The target is the uncharacterized protein AF_1993 from Archaeoglobus fulgidus.

Target sequence: NYYYEANYDKELVAYDEGVFNDRVHFTSELLGPGTYRIIAGGTGIVEDIEIIDRSGNVVAKHEDTTNLLYGSSNSFVVRVNYAPPNPGEEYEATIEIYRYVEK

Starting minibinder: SKVRITIKIEADSPEEASRLLEEILRFALELARKLGISISSSIKIEDGTFEIEIFVEAEDPEVAREFAKKIEQLAREIADQMGVKVEITIEVE

This is the structural model for those sequences.
Amino acid sequence: NYYYEANYDKELVAYDEGVFNDRVHFTSELLGPGTYRIIAGGTGIVEDIEIIDRSGNVVAKHEDTTNLLYGSSNSFVVRVNYAPPNPGEEYEATIEIYRYVEK
Amino acid sequence: SKVRITIKIEADSPEEASRLLEEILRFALELARKLGISISSSIKIEDGTFEIEIFVEAEDPEVAREFAKKIEQLAREIADQMGVKVEITIEVE
């Protein structure tokens, strides 16, 4: 958080939230090369954060991860998978994605 | 050629860990651009885990190896300057 927070501005590039009672996912638009902060939250379970390449292949999977600093030379898509804390239980799910940009 | 570099650190605080690992990320992206290779990288600072993973994809395995060596050199230099311990793993696929 510290190097990028101190030296770069953050640009919010994706945000969503909702209330659910089943497994759901959030899928971003195609994001360009850069350094990003991906924050998944809410009252449910964040099962994983997946990185998907331009061809639709999952190229990275981060289980049990809610705050990820990710940098890439290539374009990619972020997919976050959520689950209820107990079967059928209502829960909140949130996603924020920031891109670090030079000041 | 595909290479995975994993750098784990023992740091006294998430602040200290973030500074080291984020510097490595910035350097890695710059070096990859200079060498014309593709990388992606993620930093985890959760649950007592302080690590960065860097995935390298290059047509020339020698270029991928030189990239990994330079990243390792940087990580050890910063760790020495900060007085922290690092564990570095380089896996060729």

All structures here are computed, and every effect on binding is an estimate drawn from them, with no experimental test.

## Step 1: Positions 18 and 22

What does S18->K/E22->I do in the binder's first helix?

Result: This variant is expected to be a much weaker binder, so the starting design remains the incumbent. Originally, S18 rests against target Y2, while E22 forms a salt bridge with target R37 and hydrogen bonds to the backbone of target Y3 and Y4. Isoleucine cannot make those polar contacts, which may contribute, but the variant has no reliable modelled placement and neither mutation is tested alone.

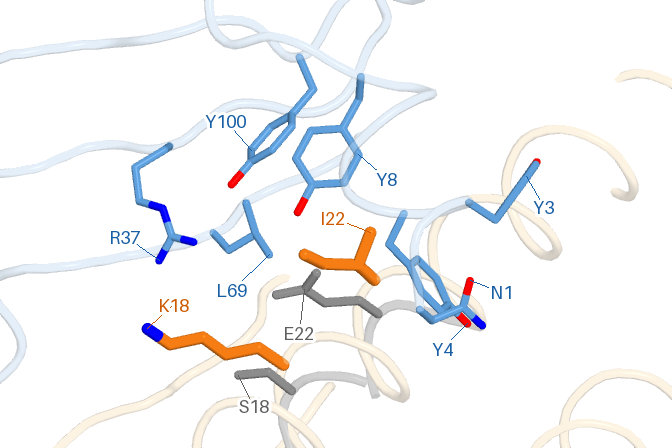
S18->K/E22->I near target Y3, Y4 and R37, with old side chains gray, new ones orange and target residues blue. Each close-up shows one of several predicted models, with close polar atoms joined by dashes; the description keeps to bonds found in a majority of the models.

## Step 2: Position 41

How does S41->Y, in the binder's second strand, affect binding?

Result: Affinity is expected to stay about the same, and the mutation is not kept. Tyrosine preserves the backbone hydrogen bond to target G71, lies against that glycine and hydrogen bonds to target T35. The binder also shifts, and its E22 loses the bonds to the target backbone, so gains and losses may cancel.

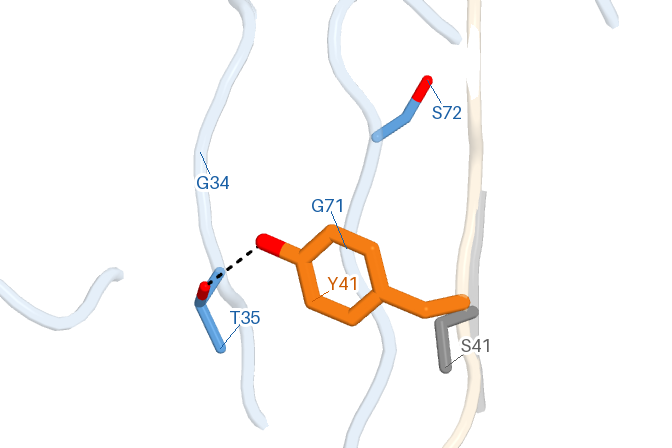
S41->Y beside target G34, T35, G71 and S72.

## Step 3: Positions 40 and 42

What happens with S40->R/S42->R on the same strand?

Result: The pair is expected to reduce affinity sharply and is dropped. In the incumbent, S40 sits against target Y70 and S72, while S42 only grazes target H62, L68, L69 and Y70. The variant cannot be placed with confidence, so no new contacts explain the loss.

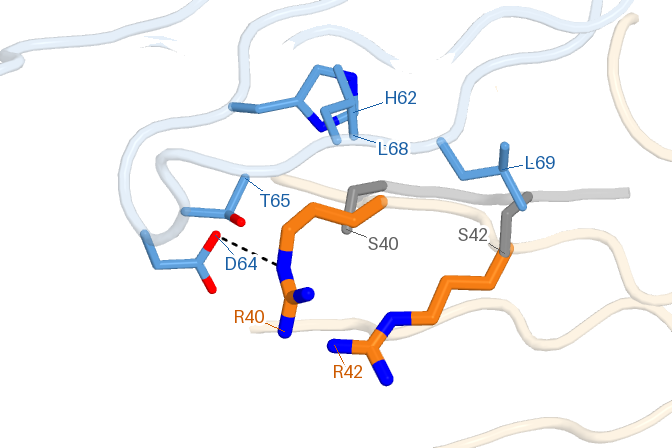
S40->R/S42->R near target H62, D64 and L68, with the old binder laid onto the new pose.

## Step 4: Position 40

What does S40->R do alone?

Result: It is expected to enhance affinity slightly, and this design becomes the incumbent. Arginine keeps the contact with target Y70 and exchanges target S72 for V59, touching the valine and hydrogen bonding to its backbone. The longer side chain probably helps by reaching a partner too distant for serine.

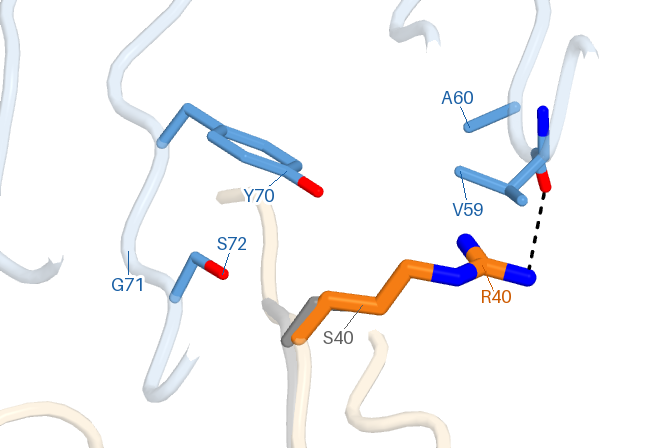
S40->R with target V59, Y70 and S72.

## Step 5: Position 18

How does the incumbent respond to S18->F in its first helix?

Result: A much weaker binder is expected, and serine stays. S18 touches target Y2, whereas the phenylalanine variant has no trustworthy bound arrangement. A large ring may fit poorly with the binder seated this way, though no contacts confirm that.

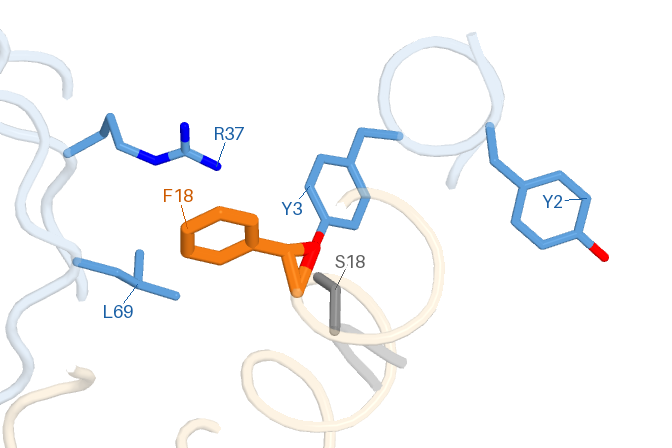
S18->F near target Y2, Y3, R37 and L69.

## Step 6: Positions 18 and 23

What about two rings on that helix, S18->F/E23->F?

Result: These mutations are expected to reduce affinity greatly, and neither is carried forward. Beforehand, S18 meets target Y2 and E23 meets target Y3; afterward, the binder's position is uncertain. E23->F does not rescue S18->F, but its own effect is unknown.

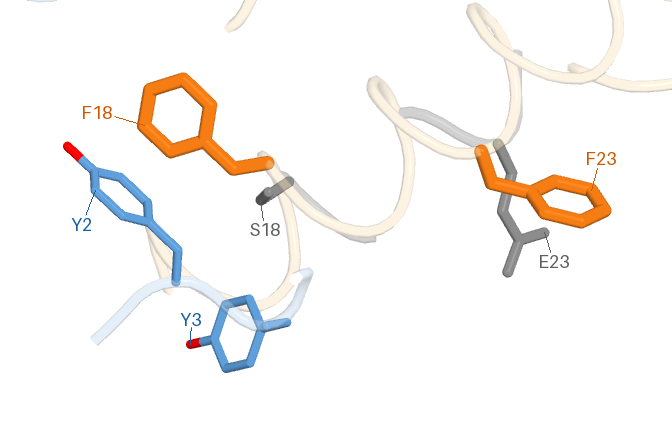
S18->F/E23->F beside target Y2 and Y3.

## Step 7: Positions 41 and 42

What follows from S41->Y/S42->R, next to the binder's R40?

Result: The design is expected to be a stronger binder and takes over as the incumbent. Y41 retains the backbone bond to target G71, hydrogen bonds to target T35 and lies over T35, G71 and S72. Where S42 made only glancing contact, R42 rests on target H62 and L68 and forms a salt bridge with target D64. The binder shifts, its R40 gaining a hydrogen bond to target Y70 as its E22 loses those to the backbone of target Y3 and Y4.

The charge pairing plausibly helps, but neither mutation is isolated in this background. Since R40 and R42 fare badly without Y41 in step 3, the benefit seems to depend on the combination.

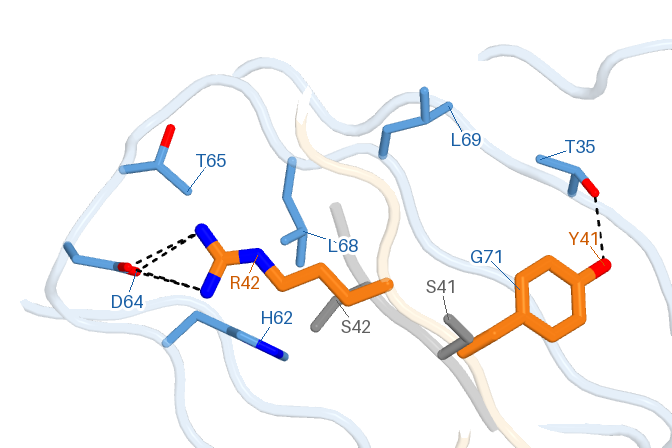
S41->Y/S42->R among target T35, H62, D64, L68 and G71.

## Step 8: Position 38

What is the effect of S38->F, earlier in the binder's second strand?

Result: Little change in affinity is expected, so the incumbent stands. A hydrogen bond from serine to target N74 gives way to ring contact with the same residue, apparently an even trade.

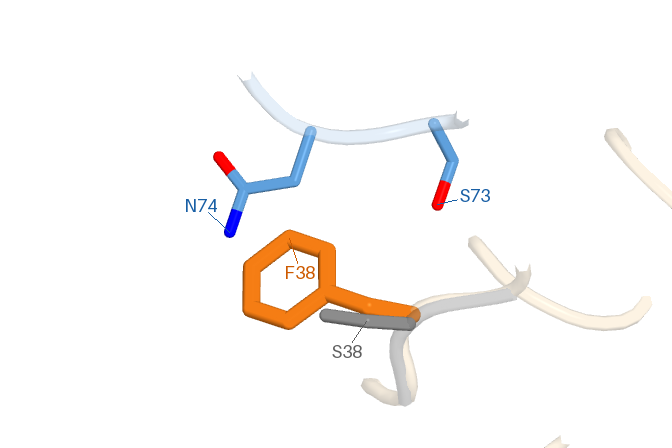
S38->F next to target S73 and N74.

## Step 9: Position 49

How does T49->R, in the binder's third strand, fare?

Result: The variant is expected to bind about equally well and is set aside. Neither threonine nor arginine contacts the target consistently. The binder's helix gains contacts with target Y2, Y3 and Y4, without a clear benefit.

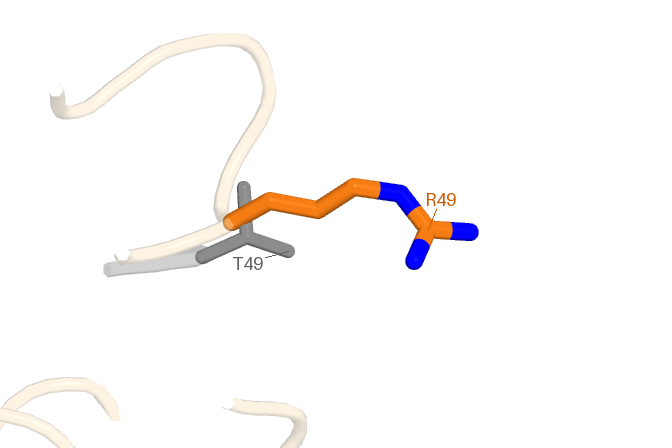
T49->R, with no target residue close enough to be drawn.

## Step 10: Position 55

What does a larger ring, F55->W, do on the third strand?

Result: Expected affinity is essentially unchanged, and phenylalanine stays. F55 has no lasting contact with the target, and tryptophan merely brushes target H62 and Y70, probably too lightly to matter.

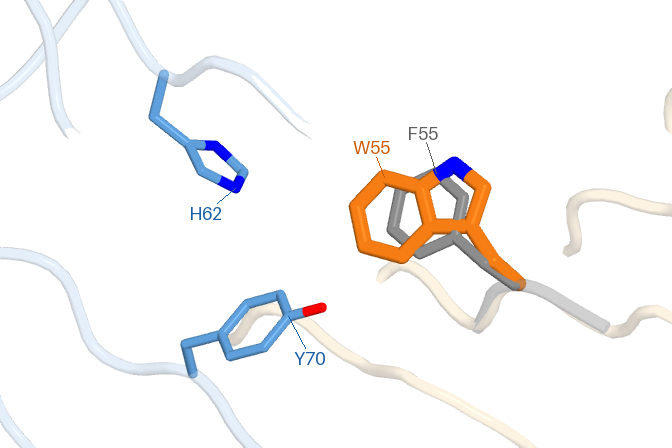
F55->W near target H62 and Y70.

## Step 11: Position 18

What does S18->F do in a binder carrying R40, Y41 and R42?

Result: Here it is expected to enhance affinity, and it joins the incumbent. Serine only skims target Y3 and Y4, while phenylalanine nestles against both and against target N7. Binder F50 also gains contact with target Y3.

The same mutation is strongly disfavored in step 5, when position 18 meets target Y2. The shift in step 7 may have created room for a ring beside the target's helical tyrosines. A mutation's value can depend on the rest of the design.

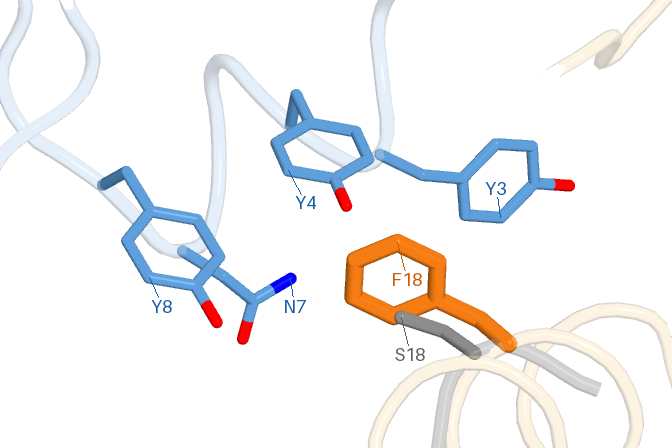
S18->F with target Y3, Y4, N7 and Y8.

## Step 12: Position 18

How does F18->L, from an aromatic to an aliphatic side chain, compare?

Result: The leucine variant is expected to be a weaker binder, so F18 is retained. Leucine still touches target Y4 and N7 but loses target Y3, and binder E22 no longer rests on target Y8. Hydrophobicity alone seems insufficient: the broader ring may be needed to span both Y3 and Y4.

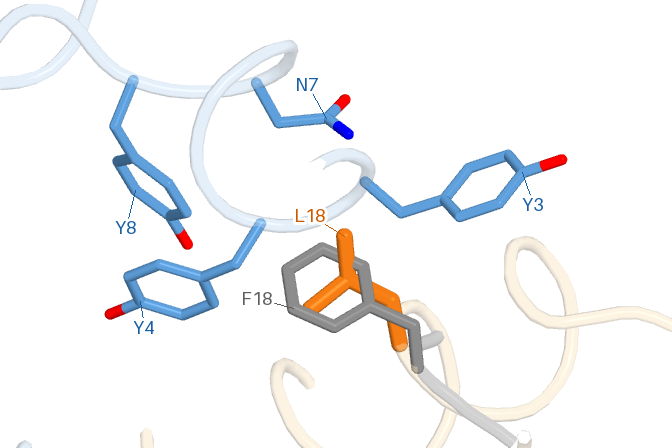
F18->L with target Y3, Y4, N7 and Y8.

## Step 13: Positions 10 and 55

What comes of E10->T/F55->W, in the binder's first and third strands?

Result: No appreciable change in affinity is expected, and neither mutation is kept. Position 10 has no stable target contact with either side chain. W55 again reaches just to the edge of target H62 and Y70, while contacts elsewhere are both gained and lost.

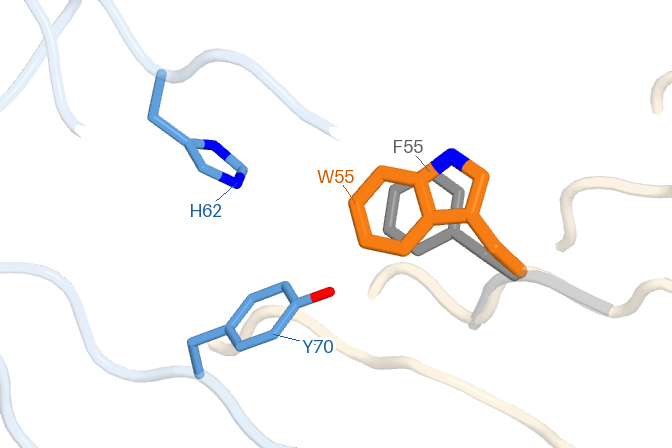
F55->W beside target H62 and Y70.

## Step 14: Positions 6, 38 and 49

What does T6->V/S38->F/T49->R do across three binder strands?

Result: This design is expected to bind much like the incumbent, which stays. Positions 6 and 49 lack persistent target contacts before and after. As in step 8, F38 replaces a hydrogen bond to target N74 with packing.

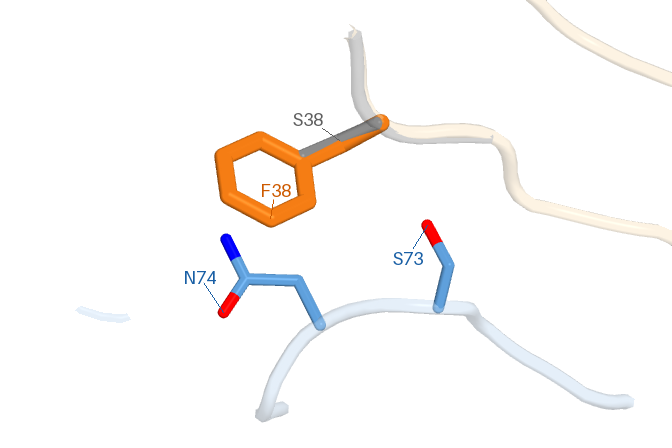
S38->F near target S73 and N74.

## What the predictions favor

The best design overall carries S18->F/S40->R/S41->Y/S42->R. It is expected to be a much stronger binder than the starting design, and its interface is modelled with confidence.

Final sequence: SKVRITIKIEADSPEEAFRLLEEILRFALELARKLGISIRYRIKIEDGTFEIEIFVEAEDPEVAREFAKKIEQLAREIADQMGVKVEITIEVE

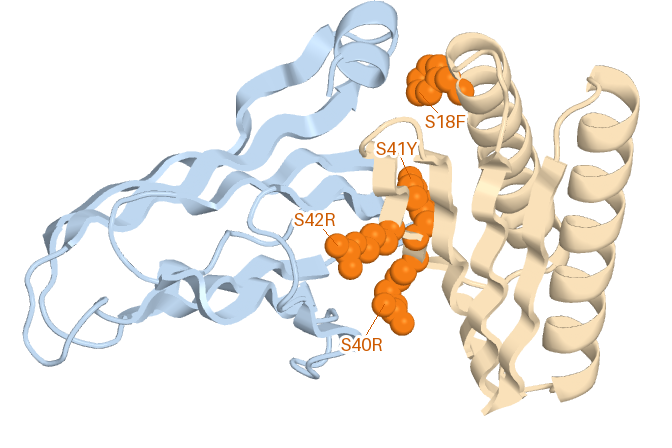
The whole final complex, with the target pale blue, the binder pale orange and the side chains changed from the start as orange spheres.

The predictions favor a binder whose second strand pairs with the target backbone, with I39, Y41 and I43 bonding to target S73, G71 and L69, respectively. Along that strand they favor three large side chains together: arginine at 40 reaching target V59 and Y70, tyrosine at 41 covering target G71 and bonding to G34 and T35, and arginine at 42 lying on target H62 and L68. Binder R42 and K44 both supply positive charge to target D64.

At the target's Y3 and Y4, they favor aromatic and hydrophobic partners: binder F18, accompanied by I45 and F50. Phenylalanine is preferred to serine or leucine at 18, but its advantage appears only once the strand carries all three mutations.

The predictions argue against F18 without Y41 and R42, against R40 and R42 together without Y41, and against S18->K/E22->I in the starting design. The mutations tried at binder positions 6, 10, 38, 49 and 55 offer no clear gain in expected affinity.